User: The target is a DUF2726 domain-containing protein from Neosynechococcus sphagnicola.

Target sequence: MDRRRKLLVNSYEKLADELITKAVIPYGARVCPKVGLKDILDISNSGIGKQEYSYALKAHIDFCVINSDDYVEFGVEIDEKHHLSNPEDISKDKLKNELCSKLGLPLLRISNKSLKRIKKLELIAWLVSYYFAFRELSKNKTNLGAPRKIQSKLSHIKETMRSLSIRLVIHSQLWDNKAFGI

Starting binder sequence: MTKEEKFEKLKTAEDAAKAGEKAIKNKDIESLEYAIFRLAEVAKKEKNSEYREIFFQFGEKFLELVDEQNQ

Backbone model:
Amino acid sequence: MDRRRKLLVNSYEKLADELITKAVIPYGARVCPKVGLKDILDISNSGIGKQEYSYALKAHIDFCVINSDDYVEFGVEIDEKHHLSNPEDISKDKLKNELCSKLGLPLLRISNKSLKRIKKLELIAWLVSYYFAFRELSKNKTNLGAPRKIQSKLSHIKETMRSLSIRLVIHSQLWDNKAFGI
Amino acid sequence: MTKEEKFEKLKTAEDAAKAGEKAIKNKDIESLEYAIFRLAEVAKKEKNSEYREIFFQFGEKFLELVDEQNQ
């Protein structure tokens, strides 16, 4: 009997690992699956409640994208198609999203259906590459105020991402400086 | 010439942006993808913040086109 467990147990997890890994290599980043939330974020004396703290001790992120400075740049969650029809799953998703937002971990949620290739496009790989490209383009910018034009475009992108079953949880300060430069 | 080789010959952010606009007009998702990342590469070298908004607009349009074809 082999007492070791497989780290990636389903085809969607293996596919996501392969696609994200390929996408981050040009940017000097890497991906780690199944990372405990308490190992990503310092939850001590963070102002979260007891229920949030207890959850954070046990919670995991499906994939963590780690930048060249060894910080987790953002997390990725692979959601099932029917994930949002179960009240308990909805409640846990809200708690994880709120925790990540409060503690400053950007969280990309994508449907497992969106991992499949769409006319030669691997959407999750594109999103990861786009994130890093925009971040690189936005480096050393001090004129990243929030003009109405930029705010309108950000709202539209979030709506389009929702239509593709993609959700983005963000601490606005962190994302303004690292992802979209807004 | 491959699309990759074609887009590698775009040496300025203006040329990459024009290629991206053409791809949008033609609803050519593959060419738009190449234009987006070529724009980011050359605009970074030019240090011109104007192209940050164009890059954002192209990404927005790219996701719209993908959504339309996923229908």
């Amino acid at each position: 009997m082999d007492r070791r467990r497989k780290l990636l147990v389903n085809s969607y997890e293996k596919l996501a690992d392969e696609l994200i890994t390929k996408a981050v290599i040009p940017y000097g980043a890497r991906v780690c699956p199944k990372v405990g939330l308490k190992d990503i974020l310092d939850i001590s004396n963070s102002g979260i409640g007891k229920q949030e703290y207890s959850y954070a001790l046990k919670a995991h992120i499906d994939f963590c994208v780690i930048n060249s400075d060894d910080y987790v740049e953002f997390g990725v969650e692979i959601d099932e198609k029917h994930h949002l029809s179960n009240p308990e799953d909805i409640s846990k998703d809200k708690l994880k999203n709120e925790l990540c937002s409060k503690l400053g971990l950007p969280l990309l949620r994508i449907s497992n259906k969106s991992l499949k290739r769409i006319k030669k496009l691997e959407l999750i790989a594109w999103l990861v590459s786009y994130y890093f490209a925009f971040r690189e383009l936005s480096k050393n910018k001090t004129n990243l105020g929030a003009p109405r034009k930029i705010q309108s475009k950000l709202s539209h992108i979030k709506e389009t991402m929702r239509s593709l079953s993609i959700r983005l949880v963000i601490h606005s300060q962190l994302w303004d400086n690292k992802a979209f430069g807004i | 010439m491959t699309k990759e080789e074609k887009f590698e010959k775009l040496k300025t952010a203006e040329d990459a942006a024009k290629a991206g606009e053409k791809a949008i007009k033609n609803k050519d998702i593959e060419s738009l993808e190449y234009a987006i990342f070529r724009l980011a590469e050359v605009a970074k070298k030019e240090k011109n913040s104007e192209y940050r908004e164009i890059f954002f607009q192209f990404g927005e349009k790219f996701l719209e086109l993908v959504d339309e074809q996923n229908q």

Expert: All structures here are predicted, and the binding outcomes are computed from their interfaces rather than measured.

User: What happens with tyrosine in place of the binder's Arg52?

Expert: Arg52, on helix 4, lies against the target's Leu137 and Leu144 and hydrogen-bonds to Ser138. The swap is predicted to be deleterious, so the starting design remains the baseline. No reliable binding arrangement emerges. A rigid ring may be unable to follow arginine's flexible path along this surface.

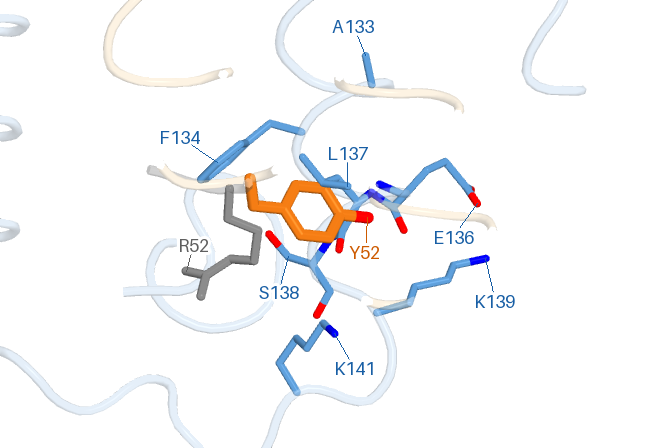
Tyrosine (orange) in place of Arg52 (gray), overlaid on the earlier pose, with target residues including Leu137 and Ser138 in blue. These views use one predicted model apiece and draw its polar contacts as dashes; the text goes by what most predictions agree on, which may be fewer bonds.

User: And tyrosine in place of Phe62?

Expert: This helix 4 phenylalanine contacts the target's Leu121 and Trp126. The design outperforms the baseline in silico and replaces it. Tyr62 keeps only the Trp126 contact, while binder Lys44 gains packing with target Glu136, and binder Asn70 with target Leu115. Tyrosine preserves the aromatic ring, and its hydroxyl may encourage a small adjustment in fit.

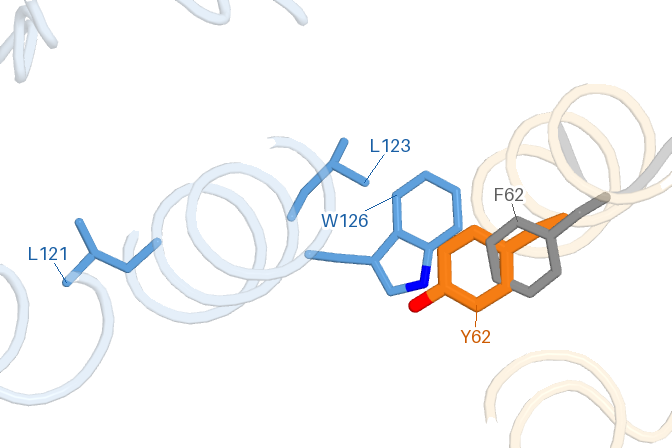
Tyrosine in place of Phe62, beside target Leu121, Leu123 and Trp126.

User: What about phenylalanine in place of Arg52?

Expert: Arg52 now touches the target's Leu137 and Ile150 and hydrogen-bonds to the Leu137 backbone. This swap is predicted to destabilize the complex severely and is dropped. The binder cannot be placed with confidence. As with tyrosine, a ring seems a poor substitute for a long, charged hydrogen-bond donor.

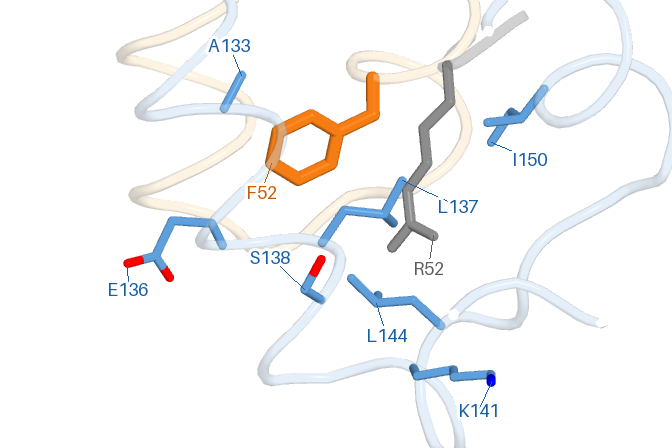
Phenylalanine in place of Arg52, near target Leu137, Ser138 and Ile150.

User: How does tyrosine in place of Glu53 fare?

Expert: Glu53, on helix 4, rests against the target's Lys153. The design underperforms by a wide margin in silico, and the baseline stands. Its new contacts are uncertain, but losing a negative charge near target Lys149 and Lys153 is a plausible cost.

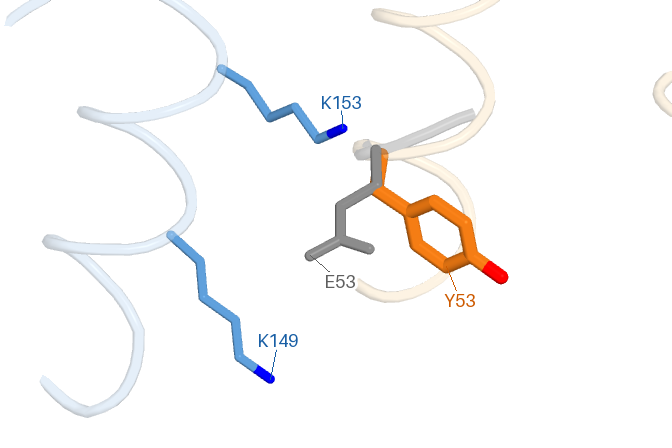
Tyrosine in place of Glu53, overlaid on the earlier pose beside target Lys149 and Lys153.

User: Suppose a design has leucine in place of both Glu33 and Phe55, valine in place of Gly59, and lysine in place of Gln69?

Expert: Glu33, on helix 3, touches target Trp126. On helix 4, Phe55 nestles among target Tyr130, Ala133, Phe134 and Leu137, with a backbone hydrogen bond to Tyr130. Gly59 grazes target Trp126, Tyr130 and Ile157, and Gln69 has no consistent partner. The combination is predicted to be strongly deleterious and is discarded. It yields no dependable pose. Removing a central ring or crowding the glycine site could be responsible, but neither is tested alone here.

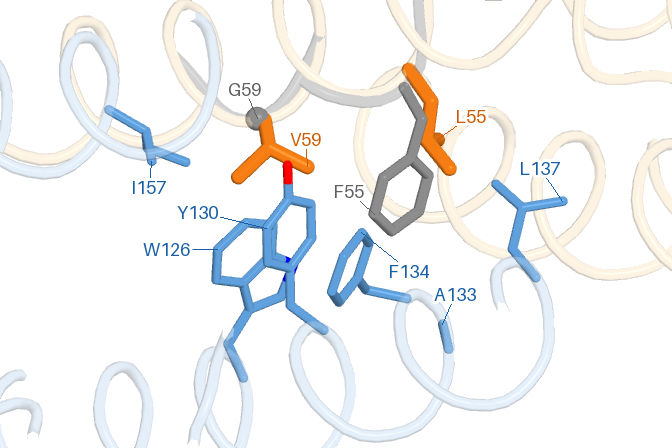
Leucine in place of Phe55 and valine in place of Gly59, overlaid on the earlier pose near target Trp126, Tyr130 and Phe134.

User: What does serine in place of Glu33 do?

Expert: The glutamate leans on the target's Trp126 without a hydrogen bond. Serine is predicted to stabilize the complex and joins the baseline. Ser33 hydrogen-bonds to Trp126, and binder Ile36 now reaches that tryptophan too, although binder Glu60 loses contact with target Ile157. A short polar side chain probably lets helix 3 fit more snugly against the indole ring.

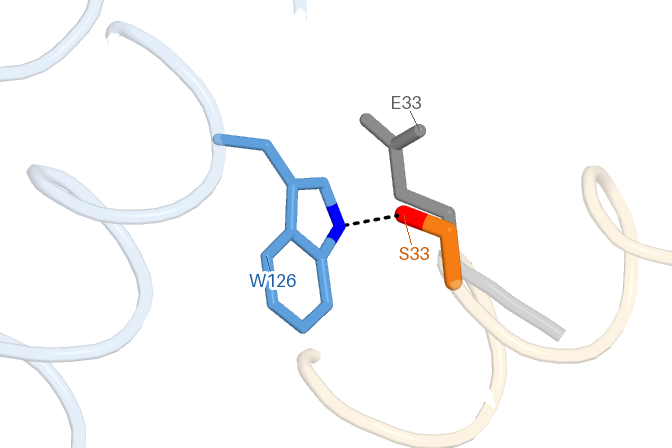
Serine in place of Glu33, beside target Trp126.

User: What about tyrosine in place of both Phe37 and Ala40, tryptophan in place of Ala43, and glutamine in place of Glu53?

Expert: On helix 3, Phe37 covers target Trp126, Ser129, Tyr130 and Ala133. Both alanines brush target Leu137, and Ala40 also skims Ala133. Binder Glu53 contacts target Lys149 and Lys153, forming a salt bridge with the former. In silico, this design greatly underperforms the baseline, which is retained. No trustworthy arrangement appears. Three enlarged side chains may overcrowd one helix face, though their effect cannot be separated from the lost charge.

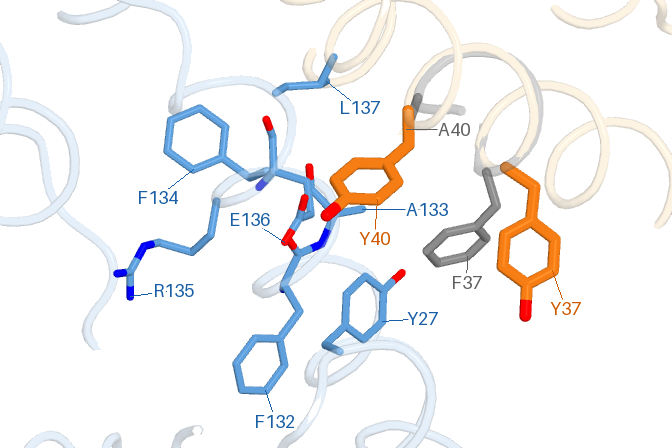
Tyrosines in place of Phe37 and Ala40, overlaid on the earlier pose near target Tyr27, Ala133 and Leu137.

User: And glutamate in place of Phe37, by itself?

Expert: That ring spans the target patch from Trp126 to Ala133. The swap is predicted to be highly deleterious, so phenylalanine stays. The binder's position becomes uncertain, probably because a charge that prefers water replaces broad packing on a largely nonpolar surface.

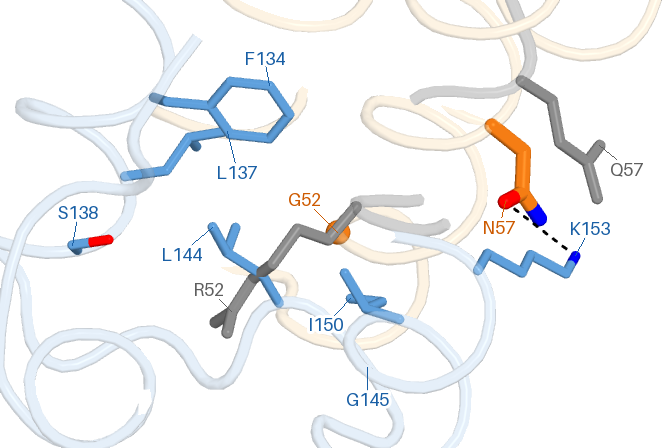
Glycine in place of Arg52 and asparagine in place of Gln57, near target Phe134, Ile150 and Lys153.

User: Just before that glutamate swap in the order of designs comes glycine in place of Arg52, asparagine in place of Gln57, alanine in place of Glu60, and glutamate in place of Tyr62. How does it fare against the same baseline?

Expert: All sit on helix 4. Arg52 contacts target Phe134 and Ile150, Gln57 grazes target Lys153, and Tyr62 meets target Trp126. Glu60 touches target His156 and Thr160, hydrogen-bonding to the histidine. Together the swaps are predicted to destabilize the complex greatly, and none is kept. New contacts cannot be assigned. Several anchors shrink or change character at once, and glycine may also loosen the helix.

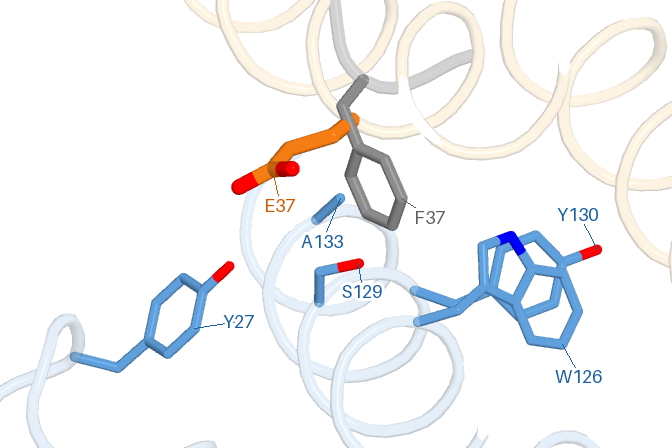
Glutamate in place of Phe37, near target Trp126, Ser129, Tyr130 and Ala133.

User: What comes of histidine in place of Lys44, aspartate in place of Glu50, leucine in place of Phe56, and lysine in place of Asp67?

Expert: Lys44, on helix 3, touches target Leu137, while the loop residue Glu50 has no regular partner. On helix 4, Phe56 contacts target Phe134, Ile150, Leu154 and Ile157, and Asp67 meets target Leu164. The combination is predicted to be beneficial, and all four swaps enter the baseline.

His44 only skims target Asn140, but Asp50 contacts target Asn143 and hydrogen-bonds to the backbone of Leu144 and Gly145. Leu56 fits against target Phe134, Lys153, Leu154 and Ile157. Lys67 keeps the Leu164 contact and hydrogen-bonds to target Ser163, and binder Arg52 gains packing with target Ser138. The new grip on the target loop may help, though no swap can be credited individually.

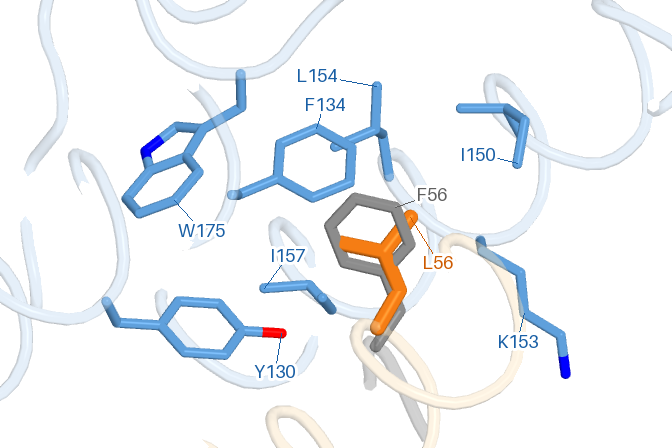
Leucine in place of Phe56, among target Phe134, Lys153, Leu154 and Ile157.

User: How about histidine in place of Glu46, methionine in place of Gln57, valine in place of Leu63, and arginine in place of Lys67?

Expert: Glu46, in the loop, brushes target Asn140 and Thr142, as Gln57 does target Lys153. Leu63, on helix 4, lies against target Thr160, Met161 and Leu164, and Lys67 engages target Ser163 and Leu164. The design underperforms badly in silico and is set aside. Its pose is unresolved. Valine, shorter and less suited to helices than leucine, is one suspect among the four.

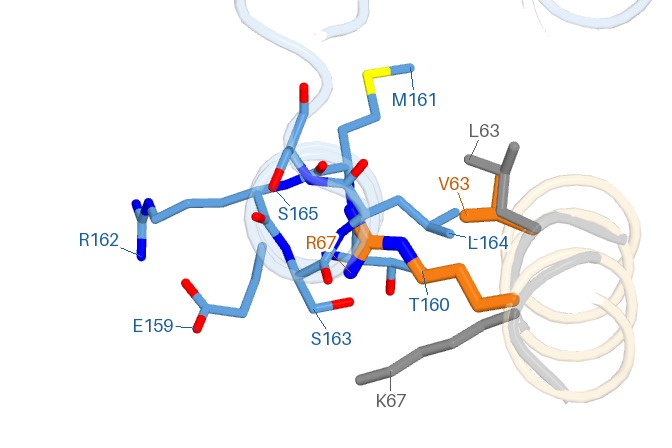
Valine in place of Leu63 and arginine in place of Lys67, overlaid on the earlier pose near target Thr160, Ser163 and Leu164.

User: What about valine in place of Ala40, glutamate in place of Arg52, serine in place of Glu53, and proline in place of Gly59?

Expert: Ala40 touches target Ala133, and Arg52 reaches target Phe134, Leu137, Ser138, Asn143 and Ile150. Glu53 meets target Lys149 and Lys153, while Gly59 skims target Trp126 and Tyr130. These swaps are predicted to be severely deleterious, leaving the baseline unchanged. No credible placement results. Proline could disrupt helix 4, although the altered charges or added bulk may also matter.

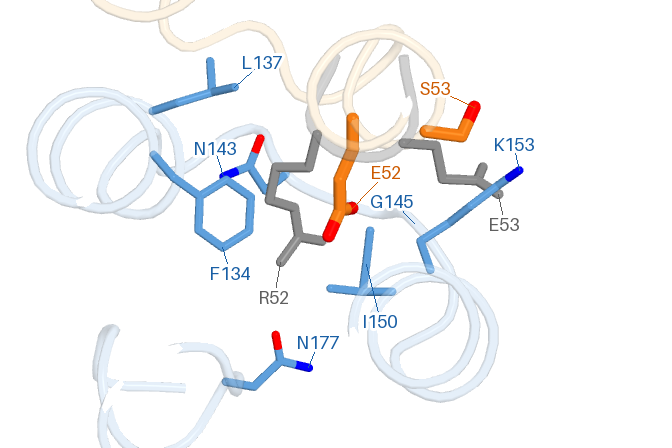
Glutamate in place of Arg52 and serine in place of Glu53, overlaid on the earlier pose near target Phe134, Ile150 and Lys153.

User: And glutamine in place of Glu46?

Expert: This loop glutamate makes only glancing contact with target Asn140 and Thr142. The swap is predicted to be roughly neutral and is not carried forward. Gln46 has no persistent target contact, suggesting that the charge here contributes little.

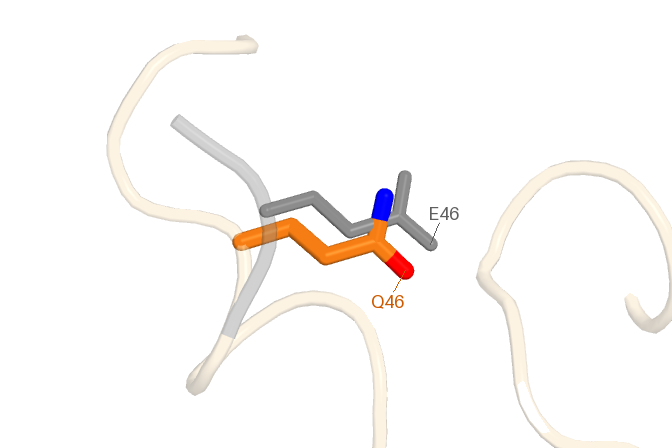
Glutamine in place of Glu46, with no target residue close enough to be drawn.

User: What does arginine in place of Glu53 do?

Expert: The glutamate sits against target Lys149 and Lys153. Arginine is predicted to destabilize the complex sharply and is not adopted. The binder shifts, with Arg53 touching target Leu137 and Asn143 and hydrogen-bonding to the latter's backbone. Other contacts form, but the binder loses those from Ser33 to target Trp126, Ile36 to Tyr130, and Phe37 to Ser129. Repulsion from the lysines may drive the move, which fits the earlier cost of removing this negative charge.

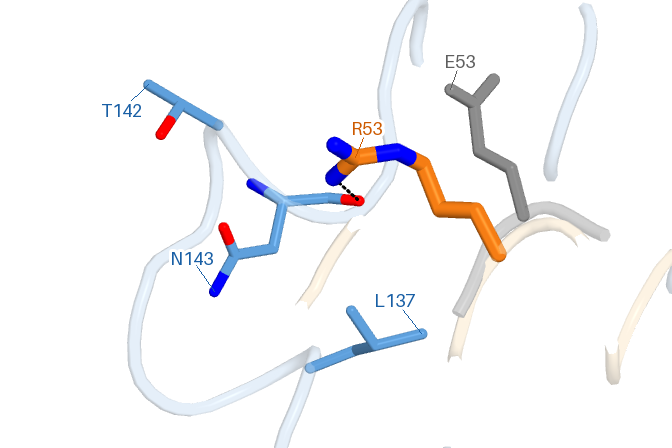
Arginine in place of Glu53, with the old binder overlaid on the new pose near target Leu137, Thr142 and Asn143.

User: How does phenylalanine in place of Gly59 fare?

Expert: Gly59 lightly touches target Trp126 and Tyr130. The design underperforms heavily in silico, so glycine stays. Phe59 reaches target Trp126, Leu127 and Ile157, but the binder moves: its Ile36 and Phe37 both leave target Tyr130, and Phe37 also leaves Ala133. Glycine probably allows a close approach that a large ring prevents.

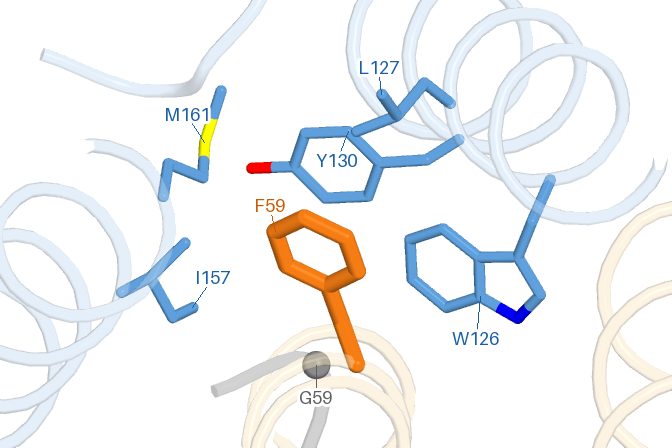
Phenylalanine in place of Gly59, near target Trp126, Leu127, Tyr130 and Ile157.

User: Which design is best overall, and what does this target want?

Expert: The best carries Ser33, His44, Asp50, Leu56, Tyr62 and Lys67, and it far outperforms the starting design in silico.

Its sequence: MTKEEKFEKLKTAEDAAKAGEKAIKNKDIESLSYAIFRLAEVAHKEKNSDYREIFLQFGEKYLELVKEQNQ

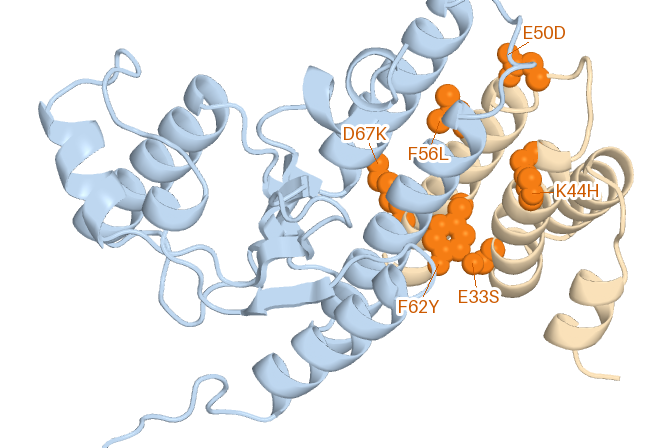
The whole final complex, with the target pale blue, the binder pale orange, and side chains that differ from the start as orange spheres.

The predictions favor a hydrophobic center, with binder Ile36, Phe37, Phe55 and Tyr62 along the target helix from Trp126 to Leu137, and binder Leu56 and Leu63 against target Leu154, Ile157, Met161 and Leu164. Around it they favor a small hydrogen-bonding residue at binder position 33, a flexible arginine at 52, and a negative charge at 53 facing the target's lysines. The binder's Asp50 and Lys67 add modelled hydrogen bonds, though their support comes only from a combined design. The predictions argue against rings at 52, tyrosine or arginine at 53, negative charge at 37, and bulk at 59.